# Editing a nanobody against a bacterial DUF4242 protein

The starting design was a 118-residue nanobody, modelled against a bacterial DUF4242 domain-containing protein. All structures and binding effects described here came from computation, and none was measured.

Target sequence: MPRYLIERTFPDGLNLPMNDIGATALGGIIMRNAEKGVTWVQSFVSPDKSKSFCIYDSPSPEAIRSTAQKNSLPVDKITEVRVLDPYFYR

Starting nanobody: QVQLVESGGGLVQPGGSLRLSCVDSRSLSDSIMANWYRQAPGKERELVAALFPDGDTNYADSVKGRFTISRDNAKNTVYLQMRDLKPEDTAVYYCNLFNMSSLRDGPWGQGTQVTVSS

Residues are numbered sequentially along each chain, without an antibody numbering scheme.

The nanobody lay across a target helix and the loops beside it. Its Met33 in CDR1, Phe52 in CDR2, and Phe98 and Met100 in CDR3 covered the helix face bearing Ile21, Thr24, Ala25, Gly28 and Ile29, helped by framework residues Tyr37, Leu47 and Trp108. Salt bridges flanked this patch, joining the binder's Arg45 to the target's Asp20, and the binder's Asp54 and Asp56 to the target's Arg32. Further along CDR3, Leu103, Arg104 and Asp105 followed the target loop from Asp12 to Pro17.

Each round edited the best design so far, called the parent sequence.

## Round 1: Asp56 to threonine, Asp105 to glutamate

Threonine went in place of Asp56, which had paired with the target's Arg32, and glutamate in place of Asp105, which had rested on the target's Pro17. The edits were predicted to stabilize the complex, and both were carried forward.

Thr56 held Arg32 through a hydrogen bond, while Glu105 hydrogen-bonded to the target's Asn19 and lay against Ile21. Glutamate's extra methylene probably supplied the reach, and with Asp54 nearby, Arg32 may not have needed another acid.

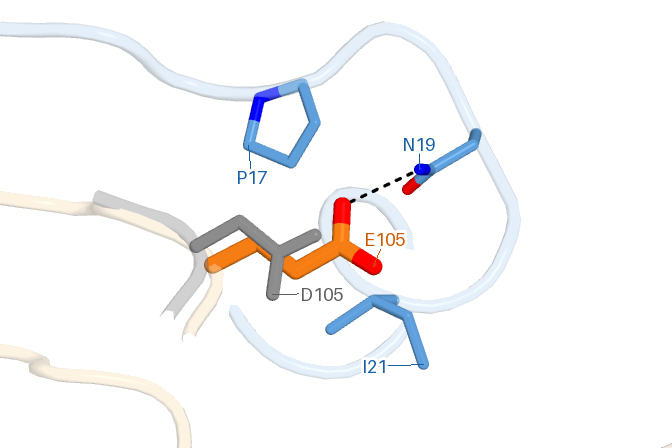
Glutamate (orange) in place of Asp105 (gray), with the target's Pro17, Asn19 and Ile21 in blue. The close-ups each come from a single predicted structure, whose polar contacts are dashed; only those that persist from model to model count as bonds in the text.

## Round 2: Phe52 to aspartate, Asp54 to valine

In CDR2, aspartate went in place of Phe52, which had covered the target's Thr24, Gly28 and Arg32, and valine in place of Asp54, the salt-bridge partner of Arg32. Carrying these edits, the binder was expected to bind far worse than the parent sequence, which was retained.

No reliable binding arrangement emerged. Glycine leaves a flat spot on a helix that an aromatic ring can cover, and a small, charged aspartate probably suited it poorly. Valine also could not replace the salt bridge.

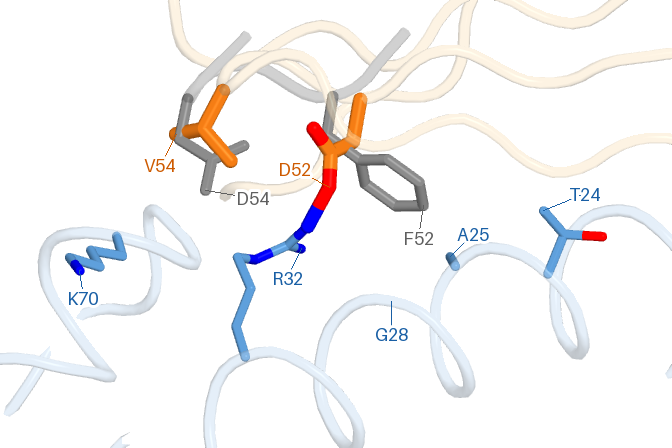
Aspartate in place of Phe52 and valine in place of Asp54, with the target's Thr24, Gly28 and Arg32.

## Round 3: Pro53 to valine, Glu105 to threonine

Valine in place of Pro53 changed a CDR2 residue that only grazed the target's Ser72. Threonine in place of Glu105 changed the contact with the target's Asn19 and Ile21. Predicted affinity fell sharply, and the edits were dropped.

The model could not place this variant with confidence. Proline may have been holding CDR2 in shape, and threonine may have been too short to do glutamate's job.

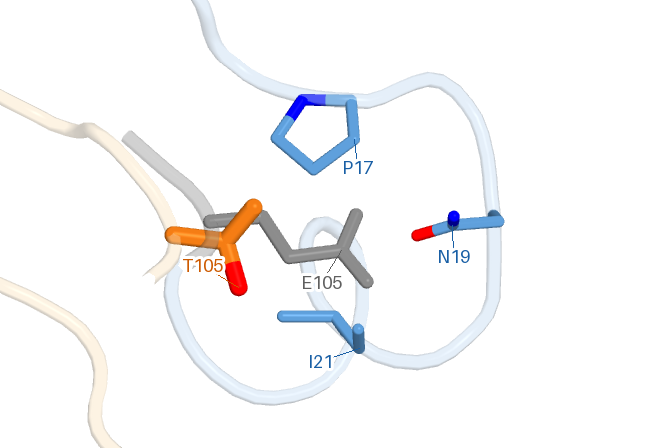
Threonine in place of Glu105, near the target's Pro17, Asn19 and Ile21.

## Round 4: Phe52 to tryptophan, Ser101 to alanine

This round put tryptophan in place of Phe52, over the target's Thr24, Gly28 and Arg32, and alanine in place of Ser101, a CDR3 residue that skimmed the target's Phe10, Ser72 and Pro74. The binder showed a loss in computed affinity, so the parent sequence stood.

Ala101 sat much as serine had, and Trp52 kept the old contacts while adding the target's Ala25. However, the binder's Met33, Tyr37 and Met100 lost their packing on Thr24, Asp20 and Ala25, respectively. The larger ring may have crowded its neighbours off the helix.

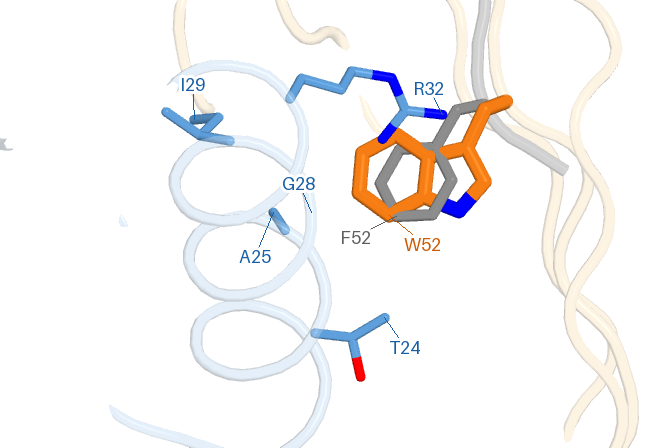
Tryptophan in place of Phe52, with the target's Thr24, Ala25, Gly28 and Arg32.

## Round 5: Ser31 to leucine, Met33 to serine

CDR1 received leucine in place of Ser31, which had brushed the target's Ser72, and serine in place of Met33, which had lain on the target's Thr24 and Ala25. The pair made the binder far less sticky in the prediction and was discarded.

Its position on the target became uncertain. Serine would probably leave a gap where methionine had covered the small helix side chains, though leucine's added bulk could also have mattered.

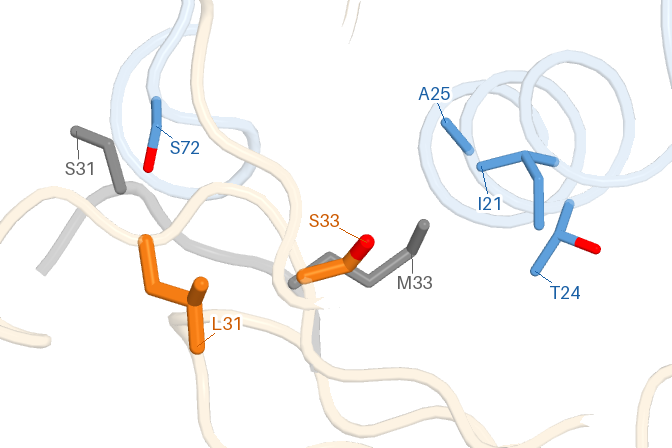
Serine in place of Met33 and leucine in place of Ser31, overlaid on the parent's pose beside the target's Thr24, Ala25 and Ser72.

## Round 6: Phe52 to leucine, Ser101 to asparagine

Leucine went in place of Phe52, against the target helix, and asparagine in place of Ser101, at the fringe of the target's Phe10, Ser72 and Pro74. The edits were predicted to destabilize the complex severely, and neither was kept.

There was no trustworthy pose to inspect. Leucine is hydrophobic but branched, so the site over the target's Gly28 may need a flat ring in particular. Asn101 could equally have contributed.

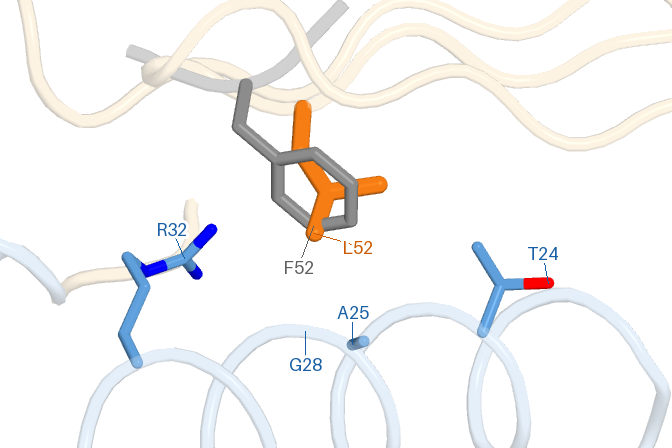
Leucine in place of Phe52, with the target's Thr24, Ala25, Gly28 and Arg32.

## Round 7: Thr56 to tryptophan, Ser102 to alanine

Tryptophan went in place of Thr56, which had hydrogen-bonded to the target's Arg32, and alanine in place of Ser102, which lightly met the target's Phe10 and Gly13 to Asn15. With these edits the binder was expected to bind better, and it became the parent sequence.

Trp56 spread over the target's Gly28, Met31 and Arg32, while Ala102 remained peripheral. The binder's Phe52 gained contact with Ala25, its Leu103 reached Phe10, and its Asp30 formed a backbone hydrogen bond with Ser72, although Met100 left Ala25. Covering more of the helix plausibly helped, but alanine's share could not be separated out.

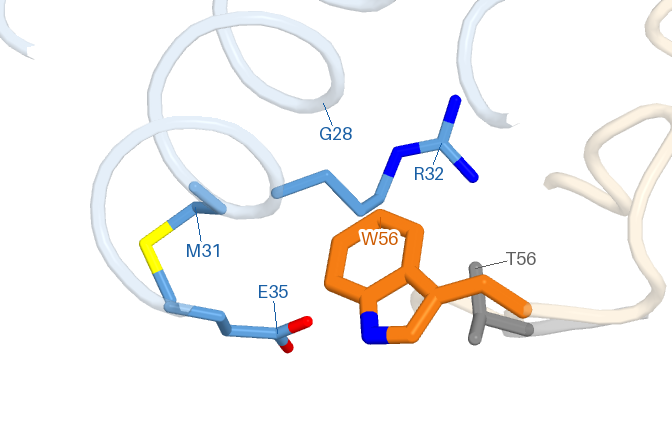
Tryptophan in place of Thr56, with the target's Gly28, Met31, Arg32 and Glu35.

## Round 8: Asp54 and Glu105 to threonine

Threonine went in place of both Asp54, which had engaged the target's Arg32 and Lys70, and Glu105, which had met its Pro17, Asn19 and Ile21. Modelled affinity decreased greatly, leaving the parent sequence in place.

Both threonines made only glancing contact. The salt bridge to Arg32 disappeared, as did the one between the binder's Arg45 and the target's Asp20. A few new contacts formed, but they apparently could not make up for losing charge pairs on both sides of the helix patch.

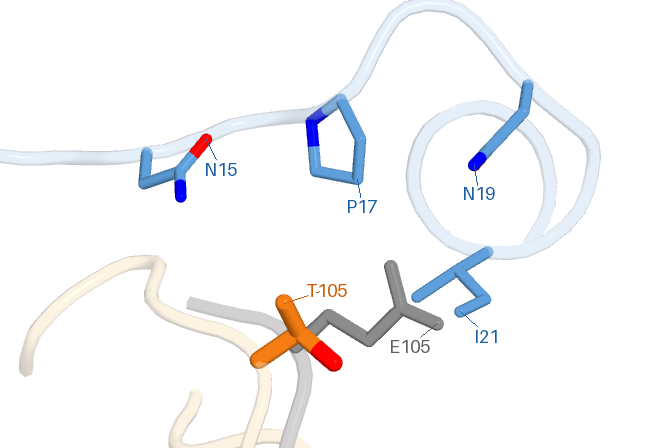
Threonine in place of Glu105, with the target's Asn15, Pro17, Asn19 and Ile21.

## Round 9: Trp56 to threonine, Asn96 to histidine

Threonine returned in place of Trp56, which had covered the target's Gly28, Met31 and Arg32. Histidine went in place of Asn96, a CDR3 residue touching the target's Ile21. The binder showed a predicted gain in affinity, and both edits were adopted.

Thr56 recovered its hydrogen bond to Arg32, and His96 sat against Ile21. The binder's Arg104 picked up the target's Leu14, while its Asp30 and Tyr37 lost contacts with Ser72 and Asp20, respectively. Histidine's ring may have offered isoleucine a better surface than an amide did. Tryptophan at position 56 was evidently dispensable.

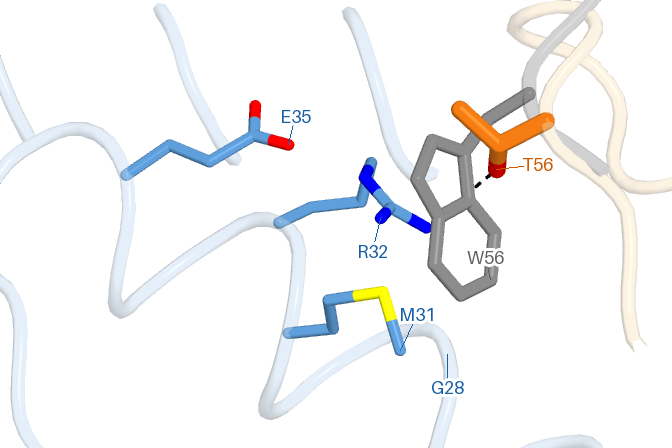
Threonine in place of Trp56, with the target's Gly28, Met31, Arg32 and Glu35.

## Round 10: Phe52 to serine, Asp54 to phenylalanine

Serine went in place of Phe52, then on the target's Thr24 and Gly28, and phenylalanine in place of Asp54, beside the target's Arg32 and Lys70. The edits rendered the binder much less sticky in the model and were set aside.

The prediction settled on no dependable pose. Moving the ring along CDR2 probably uncovered the helix while also taking the acid away from a positively charged site.

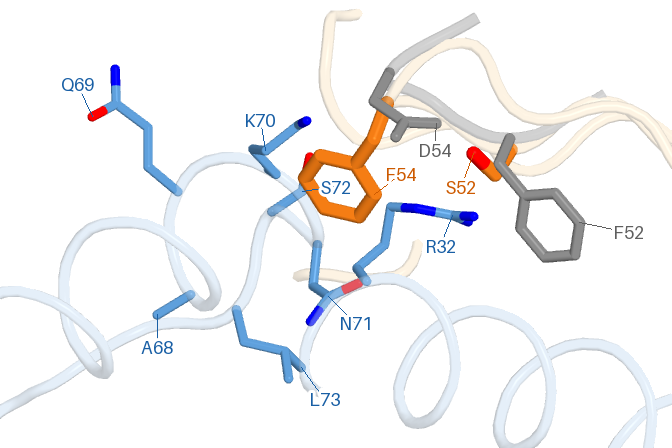
Phenylalanine in place of Asp54 and serine in place of Phe52, overlaid on the parent's pose near the target's Arg32 and Ala68 to Leu73.

## Round 11: His96 to asparagine, Glu105 to leucine

Asparagine went in place of His96, against the target's Ile21, and leucine in place of Glu105, by now only loosely touching the target's Asn15, Pro17 and Ile21. The computed complex was less stable, so the parent sequence stayed.

Asn96 still met Ile21, Leu105 nestled against Pro17 and Ile21, and the binder's Tyr37 gained contacts with Asp20 and Ile21. These contacts did not explain the loss.

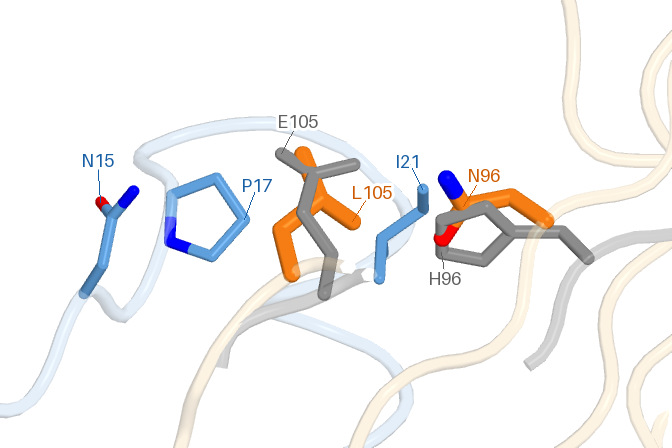
Leucine in place of Glu105 and asparagine in place of His96, with the target's Asn15, Pro17 and Ile21.

## Round 12: Asp30 and Arg104 to histidine

Histidine went in place of Asp30, at the edge of the target's Ser72, and in place of Arg104, which had touched the target's Leu14 and hydrogen-bonded to the backbone of Asp12 and Gly13. This binder was predicted to bind worse and was not taken further.

His30 stayed marginal, and His104 merely leaned on the target's Asn15. Arginine's long side chain can donate hydrogen bonds to exposed backbone carbonyls, which the shorter histidine probably could not reach.

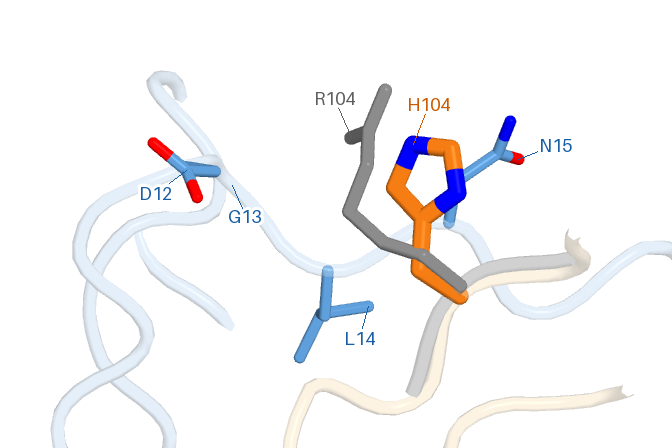
Histidine in place of Arg104, with the target's Asp12, Gly13, Leu14 and Asn15.

## Round 13: His96 to asparagine, Ser101 to arginine

Asparagine in place of His96, on the target's Ile21, came with arginine in place of Ser101, whose backbone now hydrogen-bonded to that of the target's Ser72. Expected affinity decreased, and the parent sequence was kept.

Asn96 only grazed Ile21, and Arg101 lost the backbone bond. The binder's Phe98 and Arg104 slipped off Leu16 and Leu14, respectively, although its Leu103 gained a backbone bond to Leu16. A bulky arginine may have shifted CDR3, but histidine's removal was also shared with round 11.

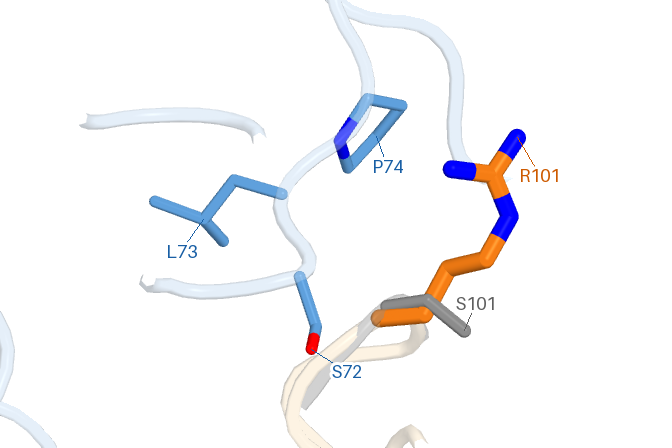
Arginine in place of Ser101, with the target's Ser72, Leu73 and Pro74.

## Round 14: Asn58 to lysine, Met100 to asparagine

Lysine went in place of Asn58, a CDR2 residue just reaching the target's Thr24, and asparagine in place of Met100, which had lain on the target's Ala25 and Ile29. The binder showed a gain in modelled affinity and became the parent sequence.

Lys58 made no lasting contact, whereas Asn100 hydrogen-bonded to the backbone of the target's Asn71. That bond may have anchored CDR3, although the edits were never separated. The gain came despite the binder's Phe98 leaving Ile21 and its Asp54 approaching the like-charged Glu35 of the target.

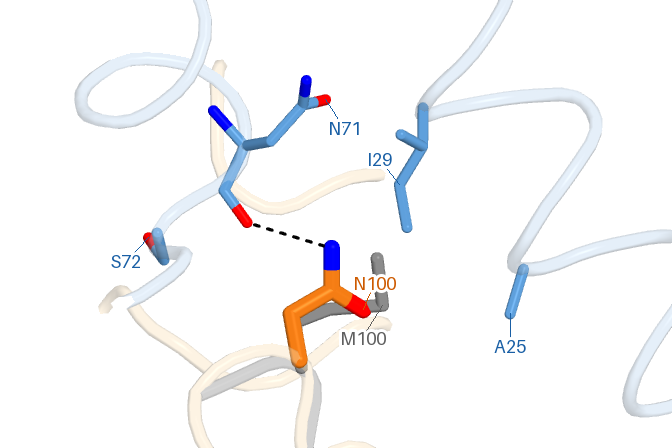
Asparagine in place of Met100, with the target's Ala25, Ile29, Asn71 and Ser72.

## Round 15: Ser31 to tyrosine, Pro53 to leucine

Tyrosine went in place of Ser31, which skimmed the target's Ser72, and leucine in place of Pro53, which skimmed its Lys70 to Ser72. The edits were predicted to destabilize the complex greatly and were dropped.

No convincing pose was found. Light contact need not mean spare room: larger residues may have collided with this target loop, or losing proline may have reshaped CDR2.

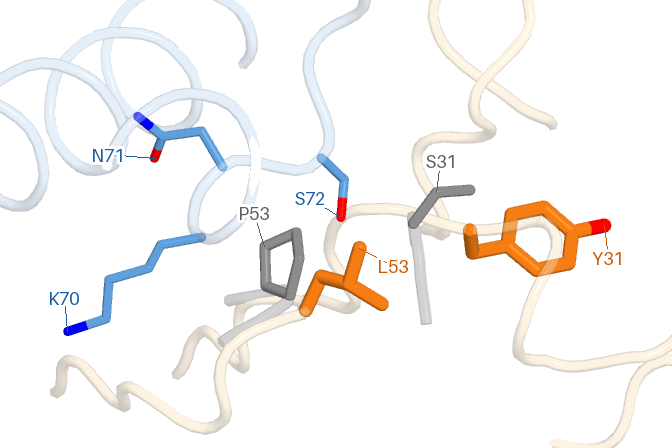
Leucine in place of Pro53 and tyrosine in place of Ser31, overlaid on the parent's pose beside the target's Lys70, Asn71 and Ser72.

## Round 16: Met33 to glutamine, Ala102 to serine

Glutamine went in place of Met33, on the target's Thr24 and Ala25, and serine in place of Ala102, lightly touching its Phe10, Gly13 and Leu14. The binder was expected to bind worse than the parent sequence, and the edits were not kept.

Ser102 sat as alanine had, but Gln33 hardly met the helix, and the binder's Phe52 lost Thr24. Glutamine is about as long as methionine, so its polarity was the likelier problem.

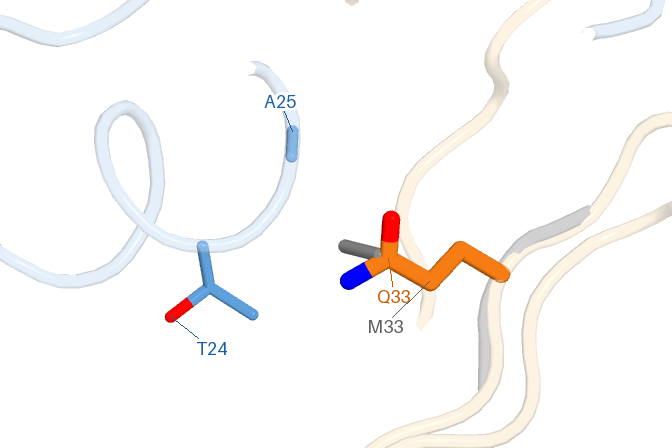
Glutamine in place of Met33, with the target's Thr24 and Ala25.

## The resulting design

The best design was the one from round 14, predicted to bind far better than the start and with a confidently modelled interface. It carried Thr56, Lys58, His96, Asn100, Ala102 and Glu105.

Final nanobody: QVQLVESGGGLVQPGGSLRLSCVDSRSLSDSIMANWYRQAPGKERELVAALFPDGTTKYADSVKGRFTISRDNAKNTVYLQMRDLKPEDTAVYYCHLFNNSALREGPWGQGTQVTVSS

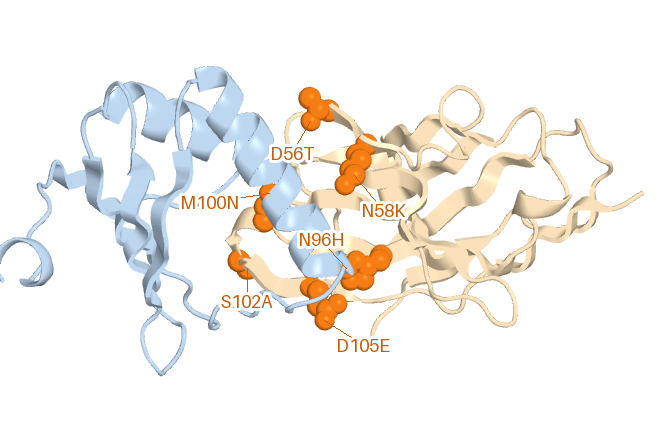
The whole final complex, with the target in pale blue, the binder in pale orange and the side chains that differ from the start as orange spheres.

## What this target wants

Because edits came in pairs, each single-position preference is an inference. On the target helix, the predictions favored hydrophobic cover of the right shape: the binder's Met33 over Thr24 and Ala25, and its Phe52 over Thr24 and Gly28. Around the target's Ile21, they favored the binder's His96 and Glu105, alongside the unedited Trp108.

Beside that patch, they favored charge pairs, with the binder's Asp54 facing Arg32 and its Arg45 facing Asp20. Position 56 did not need an acid, and accommodated threonine or tryptophan.

Along the target loops, they favored hydrogen bonds to the backbone, from the binder's Asn100 to Asn71, Ser101 to Ser72, and Arg104 to Asp12 and Gly13. The binder's Leu103, never edited, added hydrophobic contact with Phe10, Leu14 and Leu73.

The predictions argued against polar residues at binder position 33, replacing Phe52 or Pro53, removing the charge of Asp54, shortening Arg104, putting threonine at 105, and adding bulk at 31 or 101.